The target was a nitrogen regulatory protein of the P-II family, from Pseudomonadota.

Target sequence: MNAIAQRLLTIVCESVLEPFLEEELPKLGVHGYTITDARGLGSHGRRSGAWRKEGNIRVEILCDEALAEVIVTHLRAEYERDYGLLIFSAPVQVHSA

Starting binder sequence: EEEEEEEGGEGGDERRRRNEAERPPLEALMRALFPAARILREARGLSVSPEEIEQIDRVFEIVREYQRVVMDRLVEIQRQQ

Backbone model:
């Protein structure tokens, strides 16, 4: 009946990162996520600034604040200066499940 | 890229097969490089000597540069498919 407050954590990155994320996210306690193909132009720092328009994915994770912090901390440490990994989150109300 | 890789006359199918064979070892290598970088960050946190920190930072940057090379190749492979 009542909505459940969580965070929607979104990760946008090159699709080549997908198998690494699929391996790492369960180890962090993530058991559900959605991956969609994405196109766009990212502004997160890279040497060349050549964020590709195609060949990206968007990964979405519904999680509580504590897990979101664990995920963000891990991904920033692993990918901080690499390949245009864009991470952001927003509070959401979950009306299902 | 101004030209496709030179492979003789067959072209796309041969390149595609080679690229798919190349991808799994590159992914495995990248998986090995992540814990290497993590170990160096941990070692840096334990160091109290400026000289040791400088050496650790130098090795860490070499590992990160190699990660970039491997990832760039994976991206190139994806785009040739």
């Amino acid at each position: 009946m009542n909505a459940i407050a969580q965070r929607l954590l979104t990760i946008v990155c090159e699709s080549v990162l997908e198998p690494f994320l699929e391996e790492e996210l369960p180890k962090l306690g993530v058991h559900g996520y959605t991956i969609t193909d994405a196109r766009g132009l990212g502004s997160h720092g890279r040497r060349s600034g050549a964020w590709r328009k195609e060949g990206n994915i968007r990964v979405e994770i519904l999680c509580d604040e504590a897990l979101a912090e664990v995920i963000v901390t891990h991904l920033r440490a692993e990918y901080e200066r690499d390949y245009g990994l864009l991470i952001f989150s927003a509070p959401v109300q979950v009306h299902s499940a | 890229e101004e030209e496709e890789e030179e492979e003789g006359g067959e072209g796309g199918d041969e390149r595609r097969r080679r690229n798919e064979a190349e991808r799994p070892p590159l992914e495995a290598l990248m998986r090995a490089l992540f814990p290497a970088a993590r170990i160096l960050r941990e070692a840096r946190g334990l160091s109290v000597s400026p000289e040791e920190i400088e050496q650790i930072d130098r090795v860490f940057e070499i590992v990160r540069e190699y990660q970039r090379v491997v990832m760039d190749r994976l991206v190139e492979i994806q785009r040739q498919q």

All structures and binding effects described here were predicted by a model, and none was measured experimentally.

The first trial, R38Y, compromised predicted affinity. In the starting design, binder R38 on the first helix formed a salt bridge with target E78, which a neutral tyrosine could not reproduce. The variant could not be placed reliably on the target, so the cause remained uncertain, and the starting design stayed as the template.

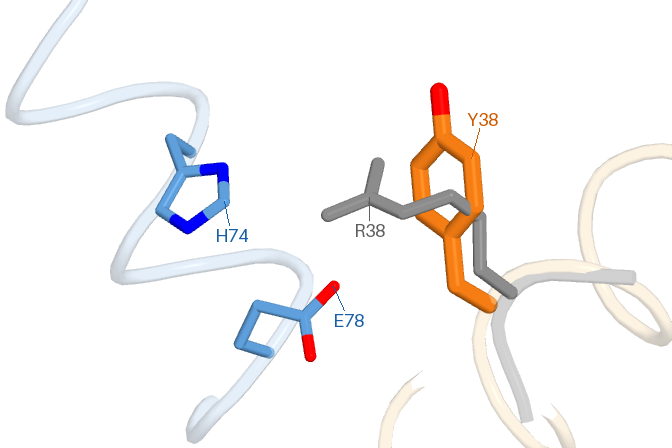
R38Y, overlaid on the earlier pose near target H74 and E78, with the old side chain in gray, the new one in orange and target residues in blue. In every panel, a dashed line is a polar contact in that particular model; the text counts only contacts that most of the models share.

With R64N, the target was expected to be held about as tightly as before. On the binder's second helix, R64 had hydrogen-bonded to the backbone of target A77 and E78, whereas the shorter asparagine made no lasting contact. The pose shifted, and new contacts, including a hydrogen bond from binder D72 to target Y83, may have compensated. The template was unchanged.

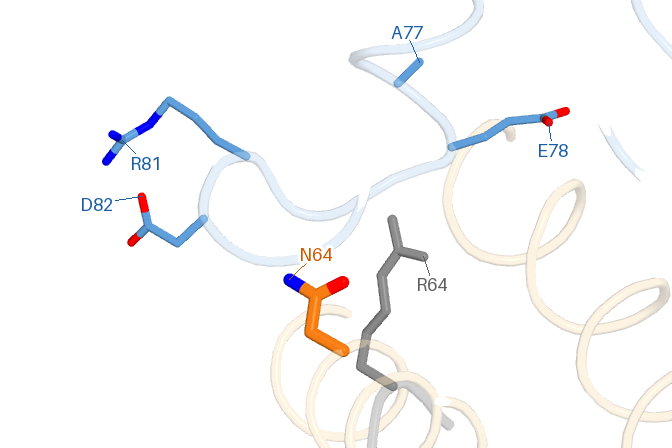
R64N beside target A77, E78, R81 and D82.

R68K and M71Y together gave what was probably a better binder. Y71 preserved the methionine's contacts with target V16, L17 and Y83 and added a hydrogen bond to the Y83 backbone, while K68 settled against target D82, which the arginine had only grazed. Tyrosine plausibly suited this site by offering both a nonpolar ring and a hydroxyl, although neither replacement was tested alone. The pair became part of the template.

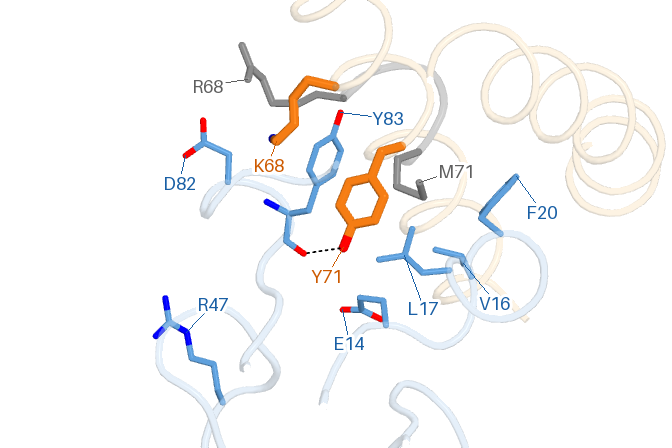
R68K and M71Y with target V16, L17, D82 and Y83.

F34Y with K68Y produced a large predicted impairment and was discarded. Binder F34 had rested against target F20, E78 and Y79, and binder K68 against target D82. A hydroxyl in the first site or the loss of charge in the second could have been responsible, but no dependable pose emerged to distinguish them.

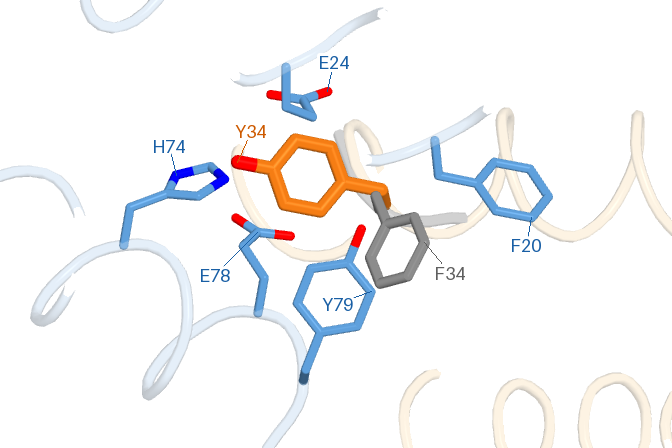
F34Y, overlaid on the earlier pose among target F20, E78 and Y79.

With F34L and Q67K, predicted engagement with the target intensified greatly. Leucine retained the phenylalanine's contacts with target F20, E78 and Y79, so an aromatic ring appeared unnecessary there. Whereas Q67 had only brushed target Y83, K67 lay against it and hydrogen-bonded to the E78 backbone. Binder K68 also engaged target Y83 and binder L74 reached target F20, although binder R41 lost its salt bridge to target E78. Both replacements were carried forward, their separate contributions unresolved.

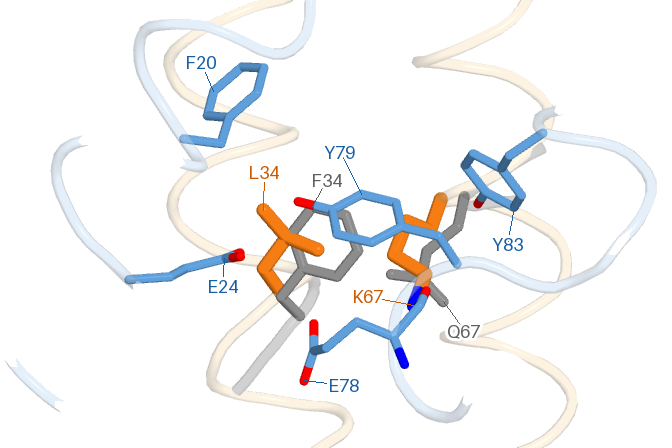
F34L and Q67K with target F20, E78, Y79 and Y83.

In the model, K67V and V75N left the binder far worse at binding the target. Valine lacked the lysine's reach and amino group, losing the contacts with target E78 and Y83 and only skimming F20. N75 gave up the contact that V75 had made with target E14. The binder adopted a different pose, and the pair was rejected.

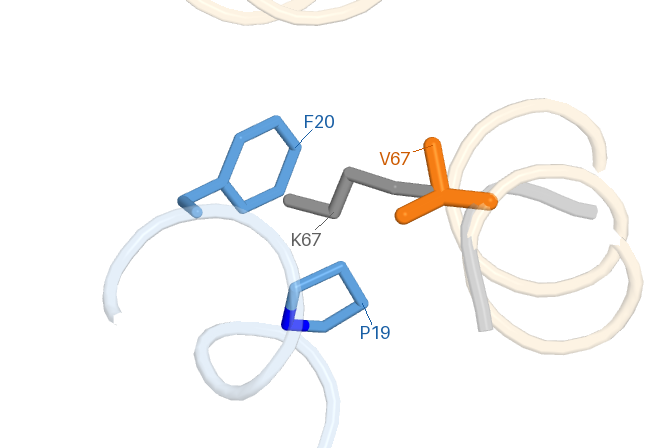
K67V near target P19 and F20, with the old binder overlaid on the new pose.

For L74F with Q78M, predicted affinity was severely compromised. Binder L74 had covered target V16 and F20, while binder Q78 had hydrogen-bonded to target S15 and the E54 backbone. Phenylalanine may have crowded the nonpolar patch, and methionine lacked the amide for those bonds, but the model offered no credible pose to test either idea. Neither was retained.

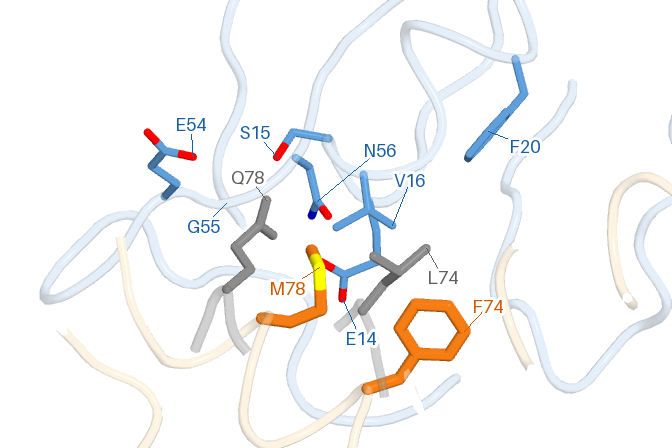
L74F and Q78M, overlaid on the earlier pose near target S15, V16, F20 and E54.

After R38H, the predicted hold on the target was about equal to the template's. By this stage binder R38 made only glancing contact with target E78, so little was apparently lost when histidine made no steady contact. The template kept arginine.

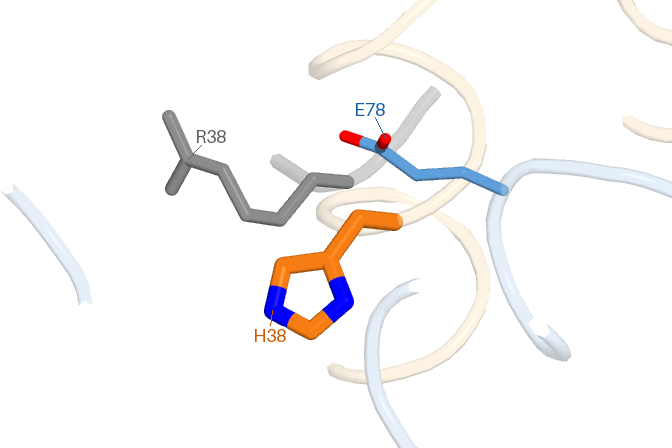
R38H near target E78.

R79A was probably a neutral change and was not adopted. It removed a salt bridge to target E14 and left alanine against target R52, while binder Q78 lost its hydrogen bonds to target S15 and E54. The bridge thus seemed dispensable, perhaps because removing a positive charge near target R52 offset its loss.

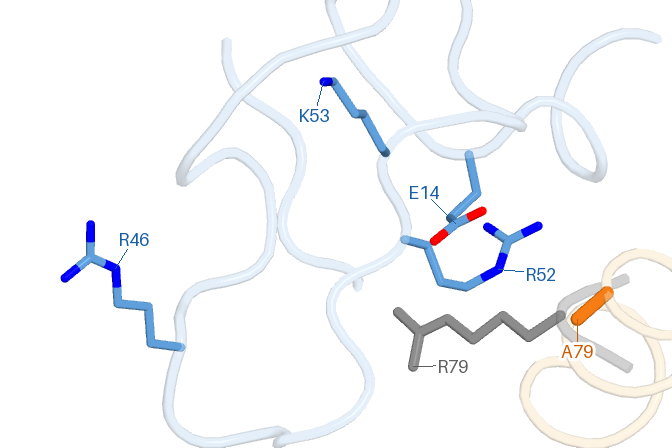
R79A with target E14 and R52.

R79F, at the same position, was a probable impairment. The ring also sacrificed the bridge to target E14, lying instead against target R52, E54 and G55, and binder K68 and Y71 lost their hydrogen bonds to target Y83. Since alanine had been tolerated, the likelier cause was a bulky group disturbing the fit elsewhere. R79 was kept.

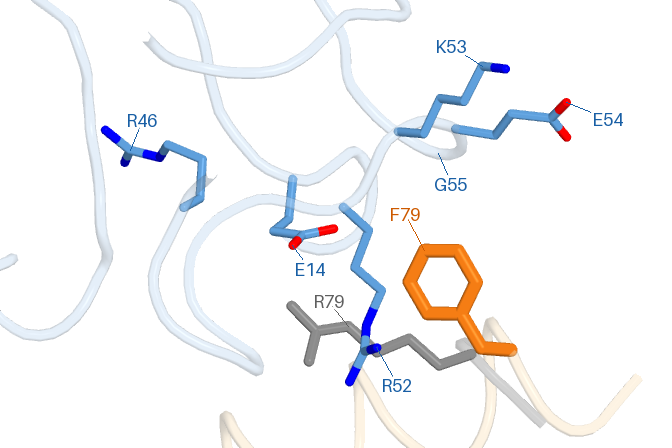
R79F with target E14, R52, E54 and G55.

With R31K and L74I, modelled engagement faded sharply, and the template stood. K31 preserved the arginine's salt bridge to target E23, but I74 touched only target V16, where leucine had also reached F20. Binder K68 and Y71 again lost their hydrogen bonds to target Y83, despite new salt bridges to target E78. The differently branched isoleucine may have fitted poorly, though its effect was not isolated.

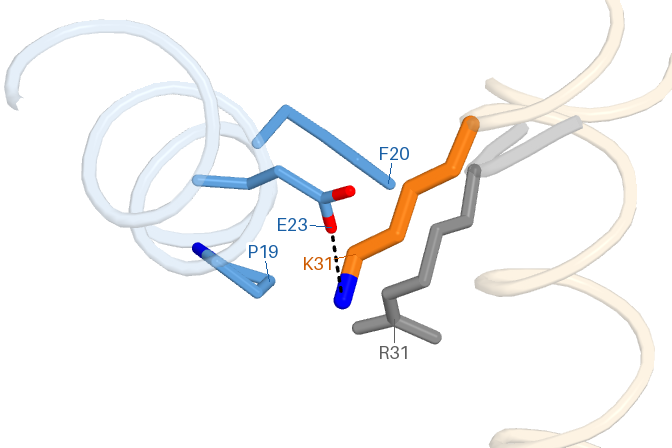
R31K beside target P19, F20 and E23.

M30A and L34Y appeared to leave the binder much worse at binding in the model, and were dropped. Both original side chains had contacted target F20. Alanine would have covered less of that ring, while tyrosine brought bulk and polarity to a site that had accommodated leucine. Without a trustworthy pose, these explanations remained conjectural.

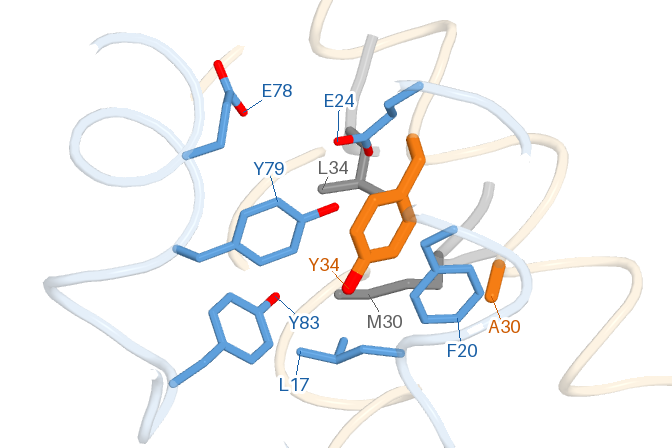
M30A and L34Y with target F20, E78 and Y79.

Predicted affinity for Y71F with Q78Y fell steeply. Phenylalanine lacked the hydroxyl that presumably linked binder Y71 to the target Y83 backbone, and a large ring replaced the glutamine that had bonded to target S15 and E54. The complex could not be modelled with confidence, and both original residues were kept.

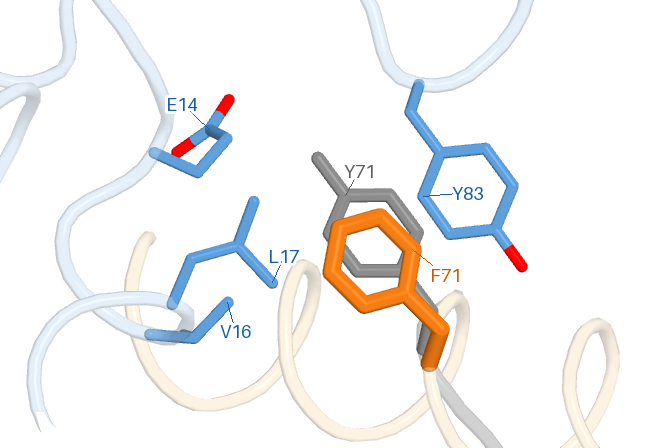
Y71F, overlaid on the earlier pose among target V16, L17 and Y83.

With R41T, the target was expected to be held more weakly. Binder R41 had only grazed target A77, and threonine made no persistent contact, so the local change explained little. More distant losses, between binder K68 and target Y83 and between binder Q78 and target E54, may have contributed. The replacement was set aside.

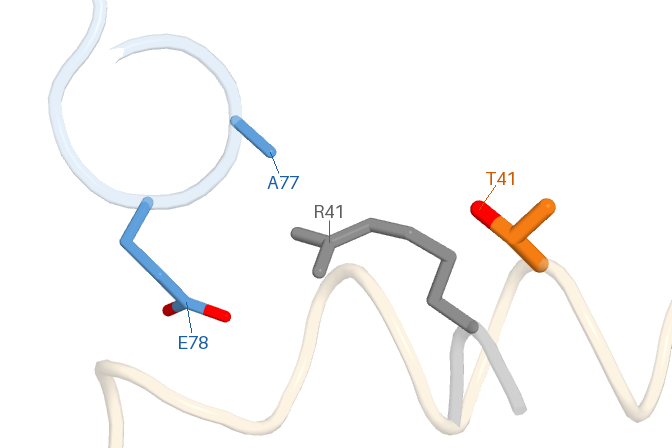
R41T near target A77 and E78.

K68F probably made a worse binder and was not carried forward. The ring kept the lysine's contacts with target D82 and Y83 and extended to R47 and S48, while new salt bridges formed nearby. However, binder Y71 lost its hydrogen bond to the target Y83 backbone, and binder Q78 parted from target E54. A broader contact apparently did not compensate for disturbing the arrangement around Y83.

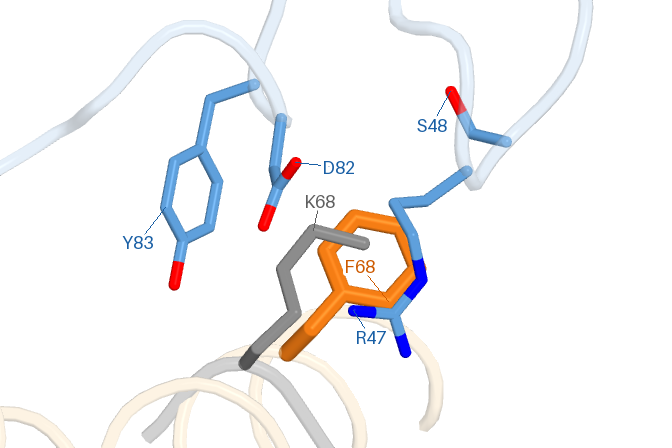
K68F with target R47, S48, D82 and Y83.

Q55R was a probable improvement and entered the template. Neither glutamine nor arginine at this second-helix position contacted the target steadily, and binder Q78 lost its contacts with target E54. The contacts therefore did not explain the gain, although an effect on the binder's own helix or overall charge was conceivable.

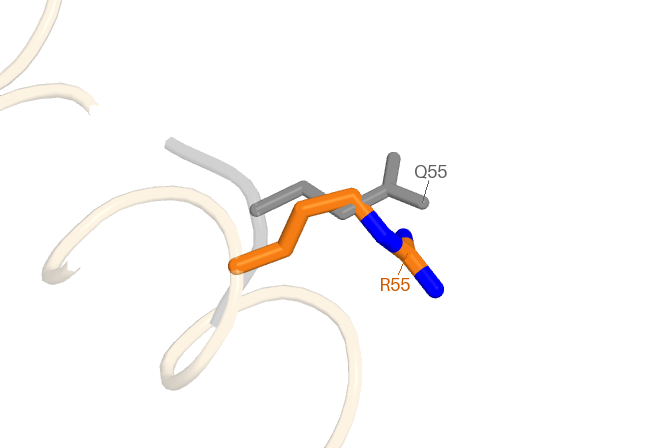
Q55R, with no target residue close enough to be drawn.

With R38N and P50R, engagement was predicted to weaken. N38 formed a hydrogen bond to target E78, which the arginine had scarcely touched, while binder position 50 had no stable target contact before or after. Binder K68 lost a salt bridge to target D82, and removing the proline may have altered the second helix. The new bond was evidently insufficient, and the pair was declined.

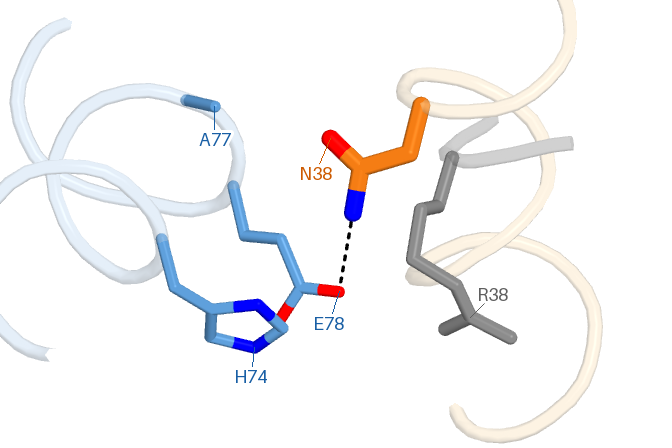
R38N beside target H74, A77 and E78.

In the model, E27W and R79L left the binder markedly worse at binding, and neither was kept. Tryptophan spread from the glutamate's contact with target F20 onto V16 and P19, while L79 lost the bridge to target E14 and only brushed R52. Binder K68 lost its bridge to target D82, and binder Y71 its bond to the target Y83 backbone, suggesting that the added bulk had unsettled the interface.

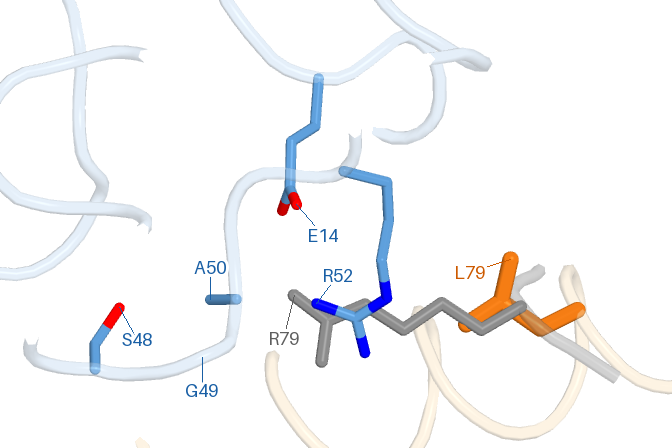
R79L with target E14 and R52.

The best design overall carried F34L, Q55R, Q67K, R68K and M71Y. It was predicted to bind far better than the starting design, with a confidently modelled interface.

Final binder sequence: EEEEEEEGGEGGDERRRRNEAERPPLEALMRALLPAARILREARGLSVSPEEIERIDRVFEIVREYKKVVYDRLVEIQRQQ

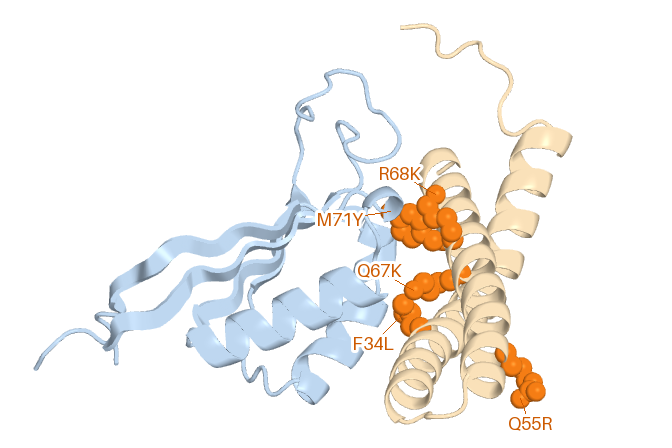
The final complex, with the target in pale blue, the binder in pale orange and side chains that differ from the start as orange spheres.

Taken together, the predictions favored close nonpolar coverage of target V16, L17, F20 and Y83, supplied by binder M30, L34, Y71 and L74. Tyrosine suited position 71, and every variant seen to lose its hydrogen bond to the target Y83 backbone was predicted to bind worse. Around this patch, the favored design placed long basic side chains: binder R31 at target E23, R41 and K67 at target E78, R64 at target E80 and K68 at target D82. It also retained binder Q78 for a hydrogen bond to target S15, and R55 for a benefit the contacts left unexplained. Arginine appeared replaceable at binder positions 38, 64 and 79, by histidine, asparagine and alanine respectively, each in the template of its trial.

The predictions disfavored tyrosine at binder position 38, phenylalanine at 68 or 79, and threonine at 41. Evidence from paired replacements also cautioned, less conclusively, against tyrosine at 34, tryptophan at 27, shortening M30 or K67, and altering L74 or Q78. Additional contact brought no predicted benefit when it came at the expense of the fit around target Y83.